Mutating a minibinder against cytochrome c

The target is cytochrome c from a Myxococcales bacterium: MNKSLFVALLATGCFGASPAERARAADIASLAADPSRGRDLYLEACAVCHGDLGEGASGPDLADASALDADEVVLLLMWGPRSMPSFETWPDQDLADVTSWVREGR

The starting minibinder is: MNRFIRFVRRLARSGRLPTRRELRRLLRLGKRFLRSREARRYSPAEQKALRKAYIRSQFGMISGNEAFAIIAAILLR

Computed backbone of the complex, before any changes:
Amino acid sequence: MNKSLFVALLATGCFGASPAERARAADIASLAADPSRGRDLYLEACAVCHGDLGEGASGPDLADASALDADEVVLLLMWGPRSMPSFETWPDQDLADVTSWVREGR
Amino acid sequence: MNRFIRFVRRLARSGRLPTRRELRRLLRLGKRFLRSREARRYSPAEQKALRKAYIRSQFGMISGNEAFAIIAAILLR
């Protein structure tokens, strides 16, 4: 029981961020972000799935993204869940800027 | 009573984990609930926690079962 439950919990993937990934996300979340530049990046890379205003299309709407902290959004972008591409190769500043716009510049 | 709260209560009373179909319905009804007048009866912190559970589940940051547990804990106090 304990062994199987322990393996099942590990298999869910909910603890996926490594210490290095969390550290990078925290650093990115601390950067001064430009939400206008973030909007341009979003329109180029994200809007096809999430809509020009985050209203959702093939990907989910982003109306509640402001409930996530900035480092959580960065981790999501780096991870690329399900059919969403990973953006881990983007420059840190690009991730900061797009994150600020997705969270509505706050 | 709101359809979403009734549905969450029914799932909680069943004593079993929700099916995939039930989790999809939870998400659909939850989205409508979060925009409804009924959601305003909850504190701003509770509303944020519900929105957070919803979007974290949408993006696979938590499982649907984890989202259900959080939602039930808030709504069925």

All structures are predictions, and whether a mutation strengthens, weakens or preserves binding is computed, not measured.

The first design changes lysine 52 to arginine and isoleucine 55 to phenylalanine, both in the binder's fourth helix. Lys52 touches target Leu68 and forms a salt bridge with Glu72, while Ile55 rests against target Asp64, Ala65 and Leu68. Predicted affinity is higher, and both mutations enter the parent sequence, the best so far, on which later designs build. In a shifted pose, Arg52 keeps only the salt bridge, Phe55 additionally reaches target Leu62 and Leu76, and binder Met61 picks up target Leu68. The larger ring probably covers these leucines better, although the two mutations are not separated here.

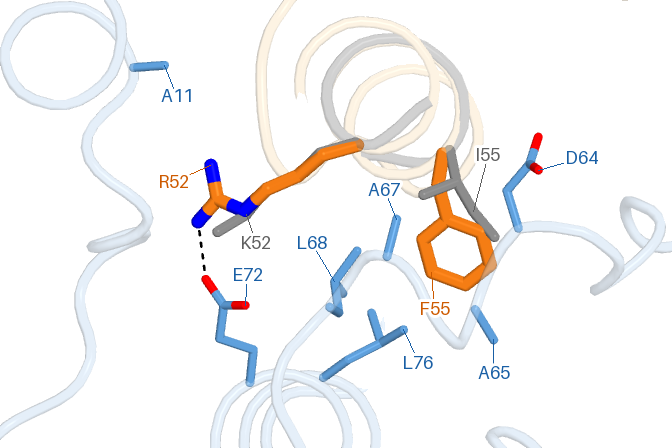
Isoleucine 55 to phenylalanine and lysine 52 to arginine near target Leu68, Glu72 and Leu76, with the old binder laid onto the new pose, old side chains gray, new ones orange and target residues blue. These views use one predicted model apiece and draw its polar contacts as dashes; the text follows the consensus of the predictions, so the two can differ.

The next design changes lysine 31 to arginine in the second helix and alanine 73 to serine in the fifth. Lys31 pairs with target Asp61, and Ala73 has no stable contact. Computed binding is about the same, so the parent sequence stays. Arg31 makes the same salt bridge, suggesting that either positive side chain serves.

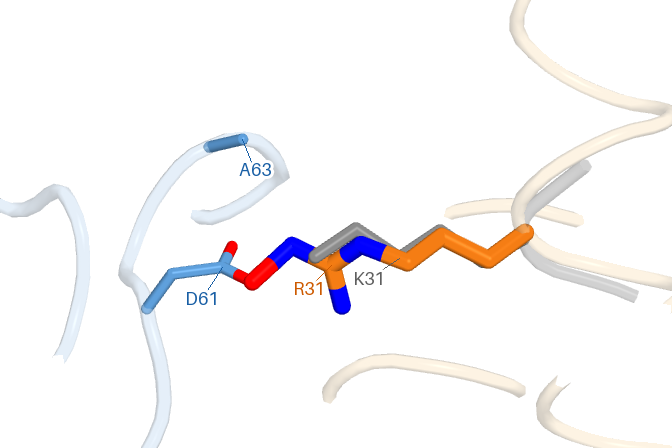
Lysine 31 to arginine, beside target Asp61 and Ala63.

Lysine 31 to isoleucine is then paired with phenylalanine 59 to tyrosine. Lys31 bridges to target Asp61, and Phe59, in the fourth helix, sits among target His50, Pro60, Leu62, Leu76 and Met84. Computed binding goes down sharply, and no reliable complex emerges. Isoleucine cannot form a salt bridge, and tyrosine would bring a hydroxyl into mostly nonpolar surroundings; either could be responsible.

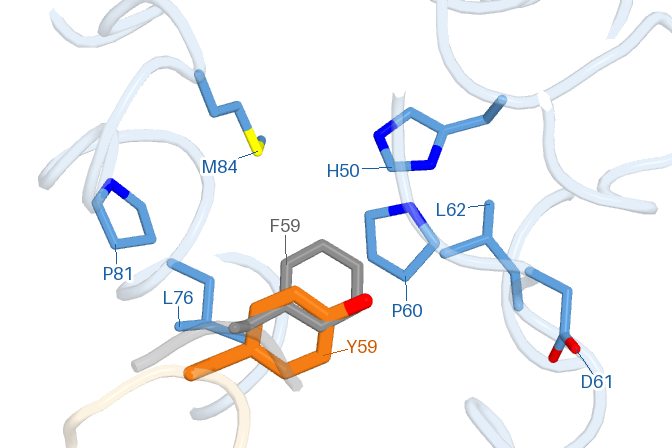
Phenylalanine 59 to tyrosine, among target His50, Pro60, Leu62 and Met84.

Two fourth-helix neighbors change next, arginine 51 to lysine and arginine 52 to methionine. Arg51 lies against target Asp64, and Arg52 pairs with target Glu72. The combination is computed to be strongly unfavorable, leaving the binder's placement uncertain. Methionine removes a charge facing an acidic residue, while lysine keeps its charge but may lack arginine's reach.

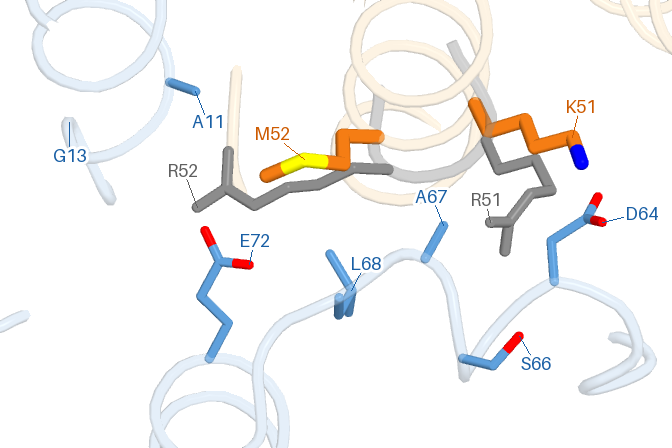
Arginine 51 to lysine and arginine 52 to methionine, near target Asp64 and Glu72.

Another design combines phenylalanine 59 to leucine with isoleucine 70 to leucine. Phe59 occupies the target patch around Leu62 and Met84, whereas Ile70, in the fifth helix, has no steady partner. Predicted affinity is far lower. There is no dependable pose to inspect, but leucine may be too small to replace the flat ring.

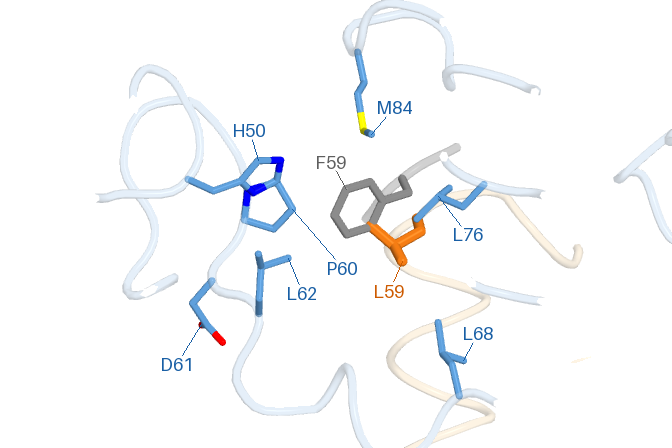
Phenylalanine 59 to leucine, among target His50, Leu62, Leu76 and Met84.

Isoleucine 70 to valine and arginine 77 to isoleucine alter the binder's C-terminal end, where neither residue consistently touches the target. Predicted affinity is essentially unchanged, and neither mutation is kept. Val70 now meets target Leu10, and binder Ile77 and Ala73 meet target Phe6. Binder Glu46 also pairs with target Lys3, and binder Arg56 hydrogen bonds to the backbone of target Gly13. Extra contacts in a model need not bring a gain.

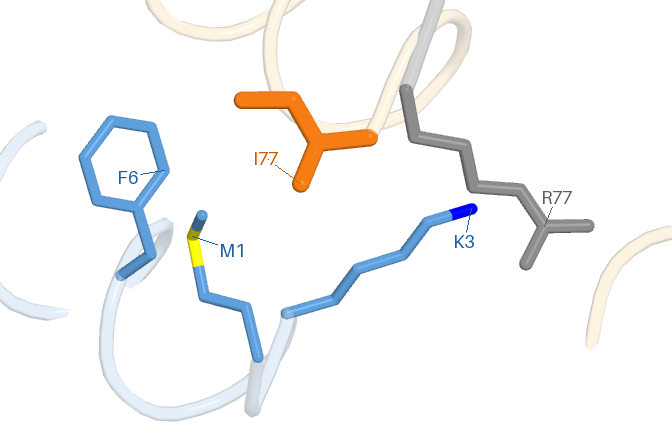
Arginine 77 to isoleucine, near target Met1, Lys3 and Phe6.

Next come phenylalanine 55 to tyrosine and phenylalanine 59 to leucine. Both original rings touch target Leu62 and Leu76. Computed binding drops steeply, with no well-defined complex. The leucine repeats a mutation from an earlier unfavorable design, so the hydroxyl at position 55 cannot be judged separately.

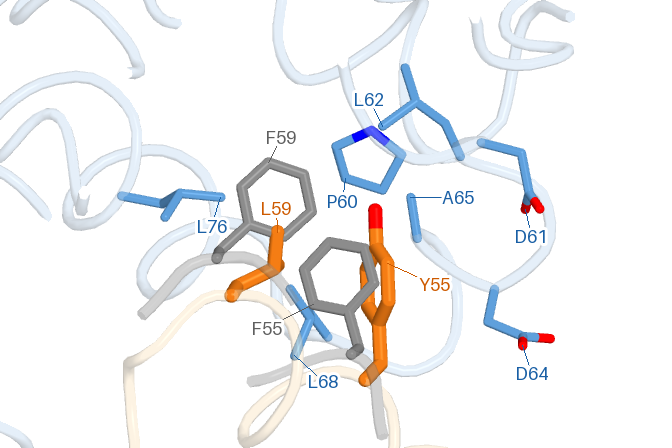
Phenylalanine 55 to tyrosine and phenylalanine 59 to leucine, near target Leu62, Leu68 and Leu76.

Lysine 31 to leucine and arginine 52 to phenylalanine replace the binder's partners for target Asp61 and Glu72. Predicted affinity is much lower, and the binder cannot be placed with confidence. Nonpolar side chains would leave both carboxylates without these positive partners, a plausible cost on so acidic a surface.

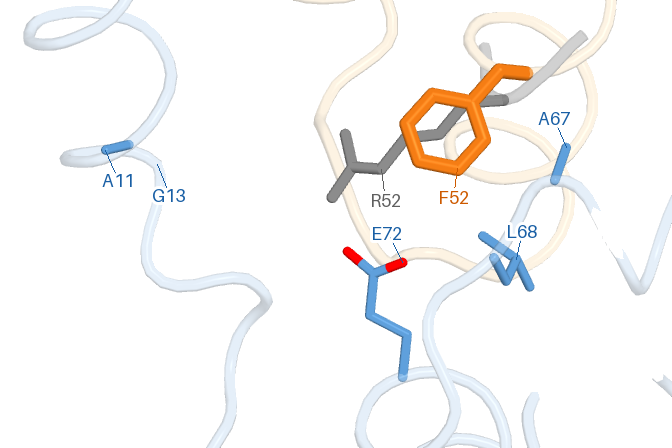
Arginine 52 to phenylalanine, near target Ala67, Leu68 and Glu72.

Phenylalanine 59 to tyrosine returns, now with isoleucine 74 to valine. Phe59 contacts the target's His50 and nearby nonpolar residues, while Ile74, in the fifth helix, makes no lasting contact. This design is computed to be very unfavorable and yields no trustworthy pose. Because Lys31 is intact this time, suspicion falls more squarely on the hydroxyl, which may be crowded or lack a hydrogen-bond partner.

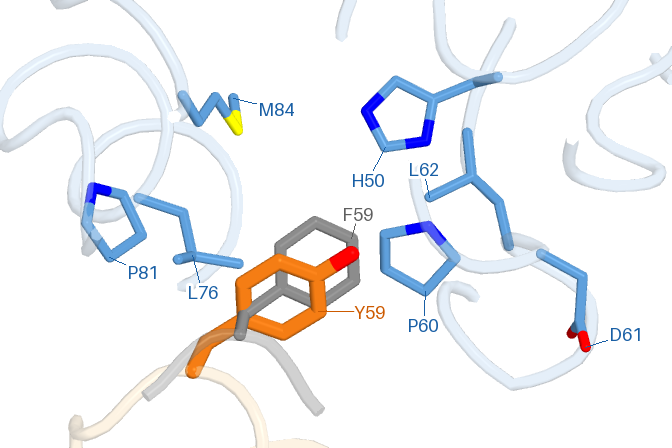
Phenylalanine 59 to tyrosine, beside target His50, Leu76, Pro81 and Met84.

The following design changes arginine 51 to tyrosine and phenylalanine 55 to histidine. Both original residues touch target Asp64, and Phe55 also covers target Ala65 and the leucines. Computed binding goes far down, without a settled pose. Both new side chains are aromatic, but one gives up a positive charge and the other is smaller and more polar than phenylalanine; either may matter.

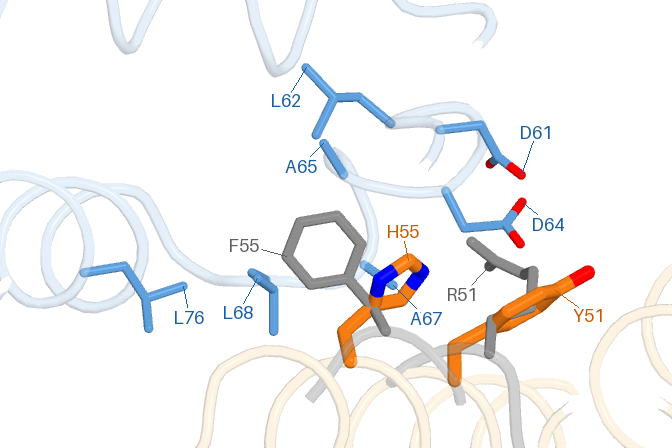
Arginine 51 to tyrosine and phenylalanine 55 to histidine, near target Leu62, Asp64 and Leu68.

Lysine 48 to proline is tried with methionine 61 to tyrosine. Lys48, in the fourth helix, touches target Ala67, and Met61, in the following loop, touches target Phe15, Leu68 and Leu76. Predicted affinity is far lower, and the new contacts cannot be read reliably. Proline may disturb the helix, or a rigid tyrosine may fit poorly where methionine can bend.

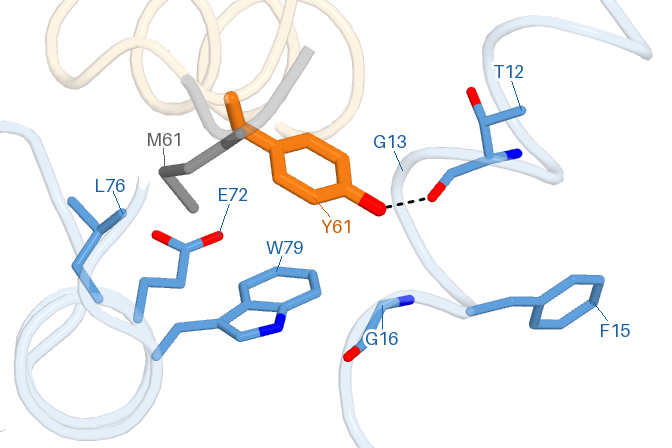
Methionine 61 to tyrosine, near target Phe15, Leu76 and Trp79.

Asparagine 2 to aspartate accompanies another test of lysine 31 to arginine. Asn2, at the binder's N-terminal end, has no regular contact, and Lys31 pairs with target Asp61. Computed binding holds roughly level, and the parent sequence is retained. Arg31 again preserves the salt bridge, consistent with charge mattering more than shape there.

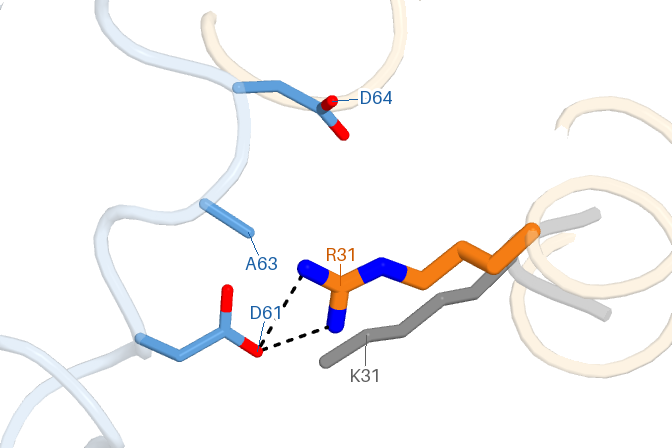
Lysine 31 to arginine, near target Asp61, Ala63 and Asp64.

Proline 18 to leucine, in a loop, comes with tyrosine 54 to histidine, in the fourth helix. Neither original residue steadily touches the target. The pair is computed to be favorable and joins the parent sequence. The new residues make no stable contact either, although binder Arg56 now rests on target Leu68. The contacts do not clearly explain the gain.

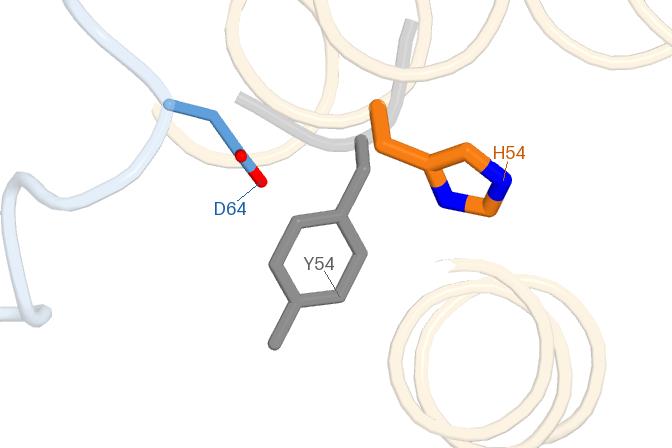
Tyrosine 54 to histidine, with target Asp64.

Arginine 51 to glutamine is combined with phenylalanine 59 to leucine. In the current parent sequence, Arg51 forms a salt bridge with target Asp64, and Phe59 still sits by target Pro60 and Met84. Computed binding falls a long way, and no convincing complex forms. The lost charge may contribute, but every design with Leu59 has fared this poorly regardless of its companion mutation, which points to a need for the ring.

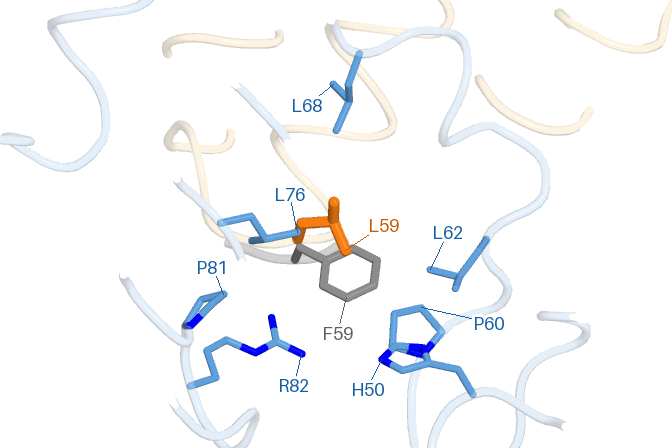
Phenylalanine 59 to leucine, among target His50, Pro60, Leu62 and Leu76.

Leucine 18 to proline and phenylalanine 55 to isoleucine restore two starting residues. Leu18 has no steady contact, while Phe55 spans target Leu62, Asp64, Ala65, Leu68 and Leu76. Predicted affinity is lower, so Leu18 and Phe55 stay. Ile55 no longer reaches target Leu62 or Leu76, binder Arg52 loses a contact with target Ala67, and binder Met61 loses target Leu68. This mirrors the first design and supports a role for the ring, though position 18 may contribute too.

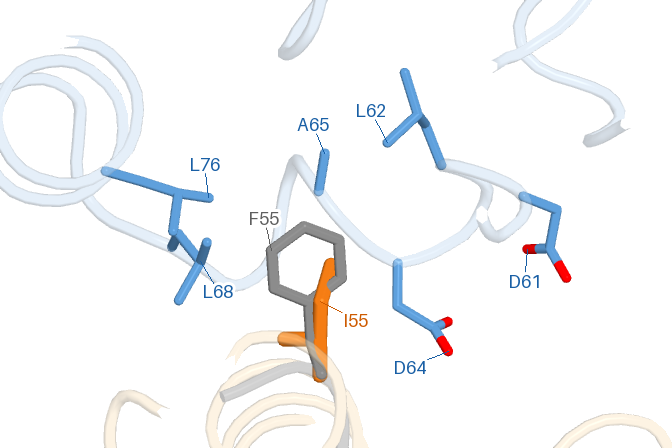
Phenylalanine 55 to isoleucine, near target Leu62, Leu68 and Leu76.

The next mutations are leucine 27 to arginine, in the second helix, and glutamine 58 to methionine, in the fourth. Leu27 has no stable target contact, and Gln58 lies against target Pro60. Computed binding goes up, and both are carried forward. Met58 keeps the proline contact and adds a backbone hydrogen bond to target Arg82, while binder Arg51 gains a hydrogen bond to target Ser66. Methionine may suit the nonpolar proline ring better. Arg27 finds no steady partner, but its charge could complement the acidic target from a distance.

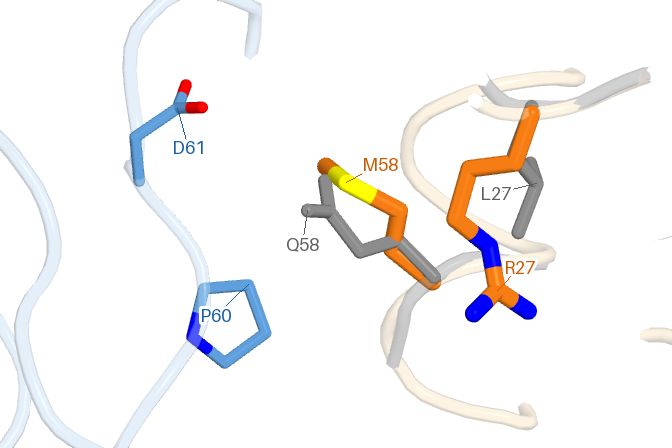
Glutamine 58 to methionine and leucine 27 to arginine, with target Pro60 and Asp61 and the old binder laid onto the new pose.

Arginine 37 to glycine, in the third helix, is paired with arginine 56 to lysine, in the fourth. Arg37 makes no lasting contact, and Arg56 touches target Leu68. Predicted affinity is higher, and the parent sequence takes both mutations. Lys56 keeps that contact and adds a salt bridge with target Glu72, and binder Arg51 gains a hydrogen bond to the backbone of target Ala63. Lysine may place its charge more suitably, although an indirect effect of Gly37, which has no steady contact, cannot be excluded.

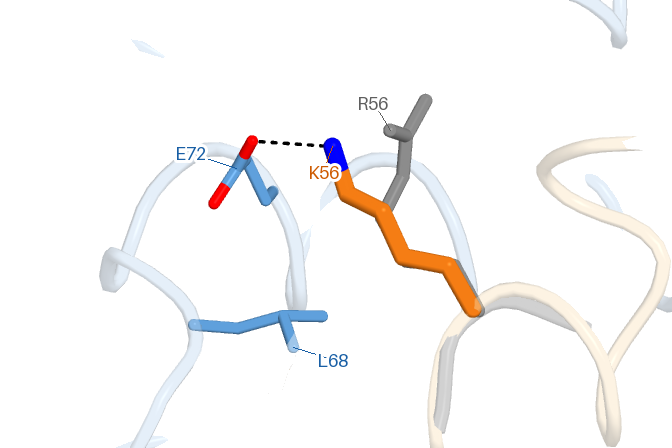
Arginine 56 to lysine, beside target Leu68 and Glu72.

Lysine 48 to tyrosine is tested with methionine 61 to tyrosine. Lys48 rests on target Ala67, and Met61 lies among target Phe15, Leu68, Glu72 and Leu76. The design is computed to be strongly unfavorable, with no reliable pose. Both designs carrying Tyr61 fare poorly, suggesting that its ring does not fit, but both also remove Lys48, so the cause remains open.

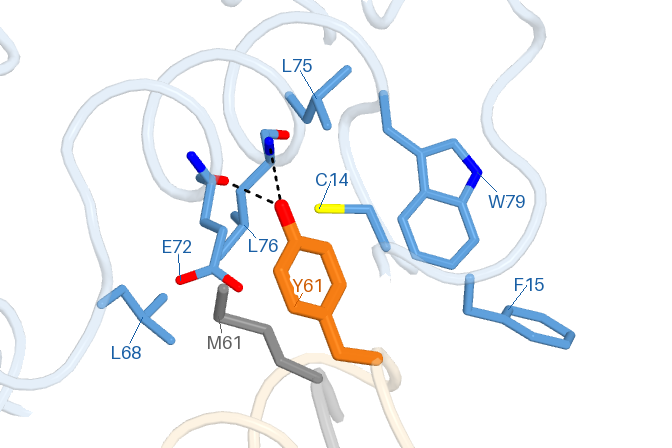
Methionine 61 to tyrosine, among target Phe15, Leu68, Glu72 and Leu76.

The best design overall is therefore the one that introduces Gly37 and Lys56, and it also carries Leu18, Arg27, Arg52, His54, Phe55 and Met58. Its predicted affinity is far higher than that of the starting minibinder, and its interface is modelled with confidence.

Its sequence is: MNRFIRFVRRLARSGRLLTRRELRRLRRLGKRFLRSGEARRYSPAEQKALRRAHFKSMFGMISGNEAFAIIAAILLR

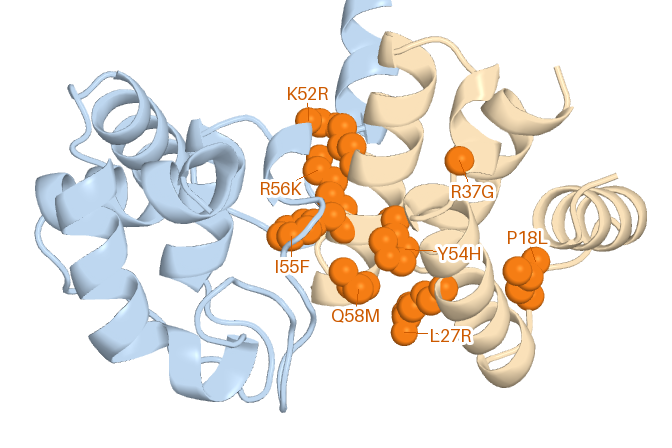
The whole final complex, with the target pale blue, the binder pale orange and side chains that differ from the start as orange spheres.

For this target, the predictions favor a nonpolar center carried by the binder's fourth helix and the loop after it. Phenylalanine is preferred at position 55, over target Leu62, Leu68 and Leu76, and at position 59, beside target His50, Pro60 and Met84. Flexible methionines flank them, at 58 against target Pro60 and at 61 against target Phe15 and the leucines.

Around that center, the predictions favor positive side chains facing the target's acids. Lysine or arginine at binder position 31 pairs with target Asp61, binder Arg35 with Asp61 and Asp64, binder Arg51 with Asp64, and binder Arg52 and Lys56 with Glu72. They disfavor designs with tyrosine or leucine at 59, smaller or more polar residues at 55, uncharged residues at 31 or 52, substitutions of Arg51, or tyrosine at 61 together with loss of Lys48. Because the mutations come in pairs, these preferences are inferences, and the best supported is to keep Phe59.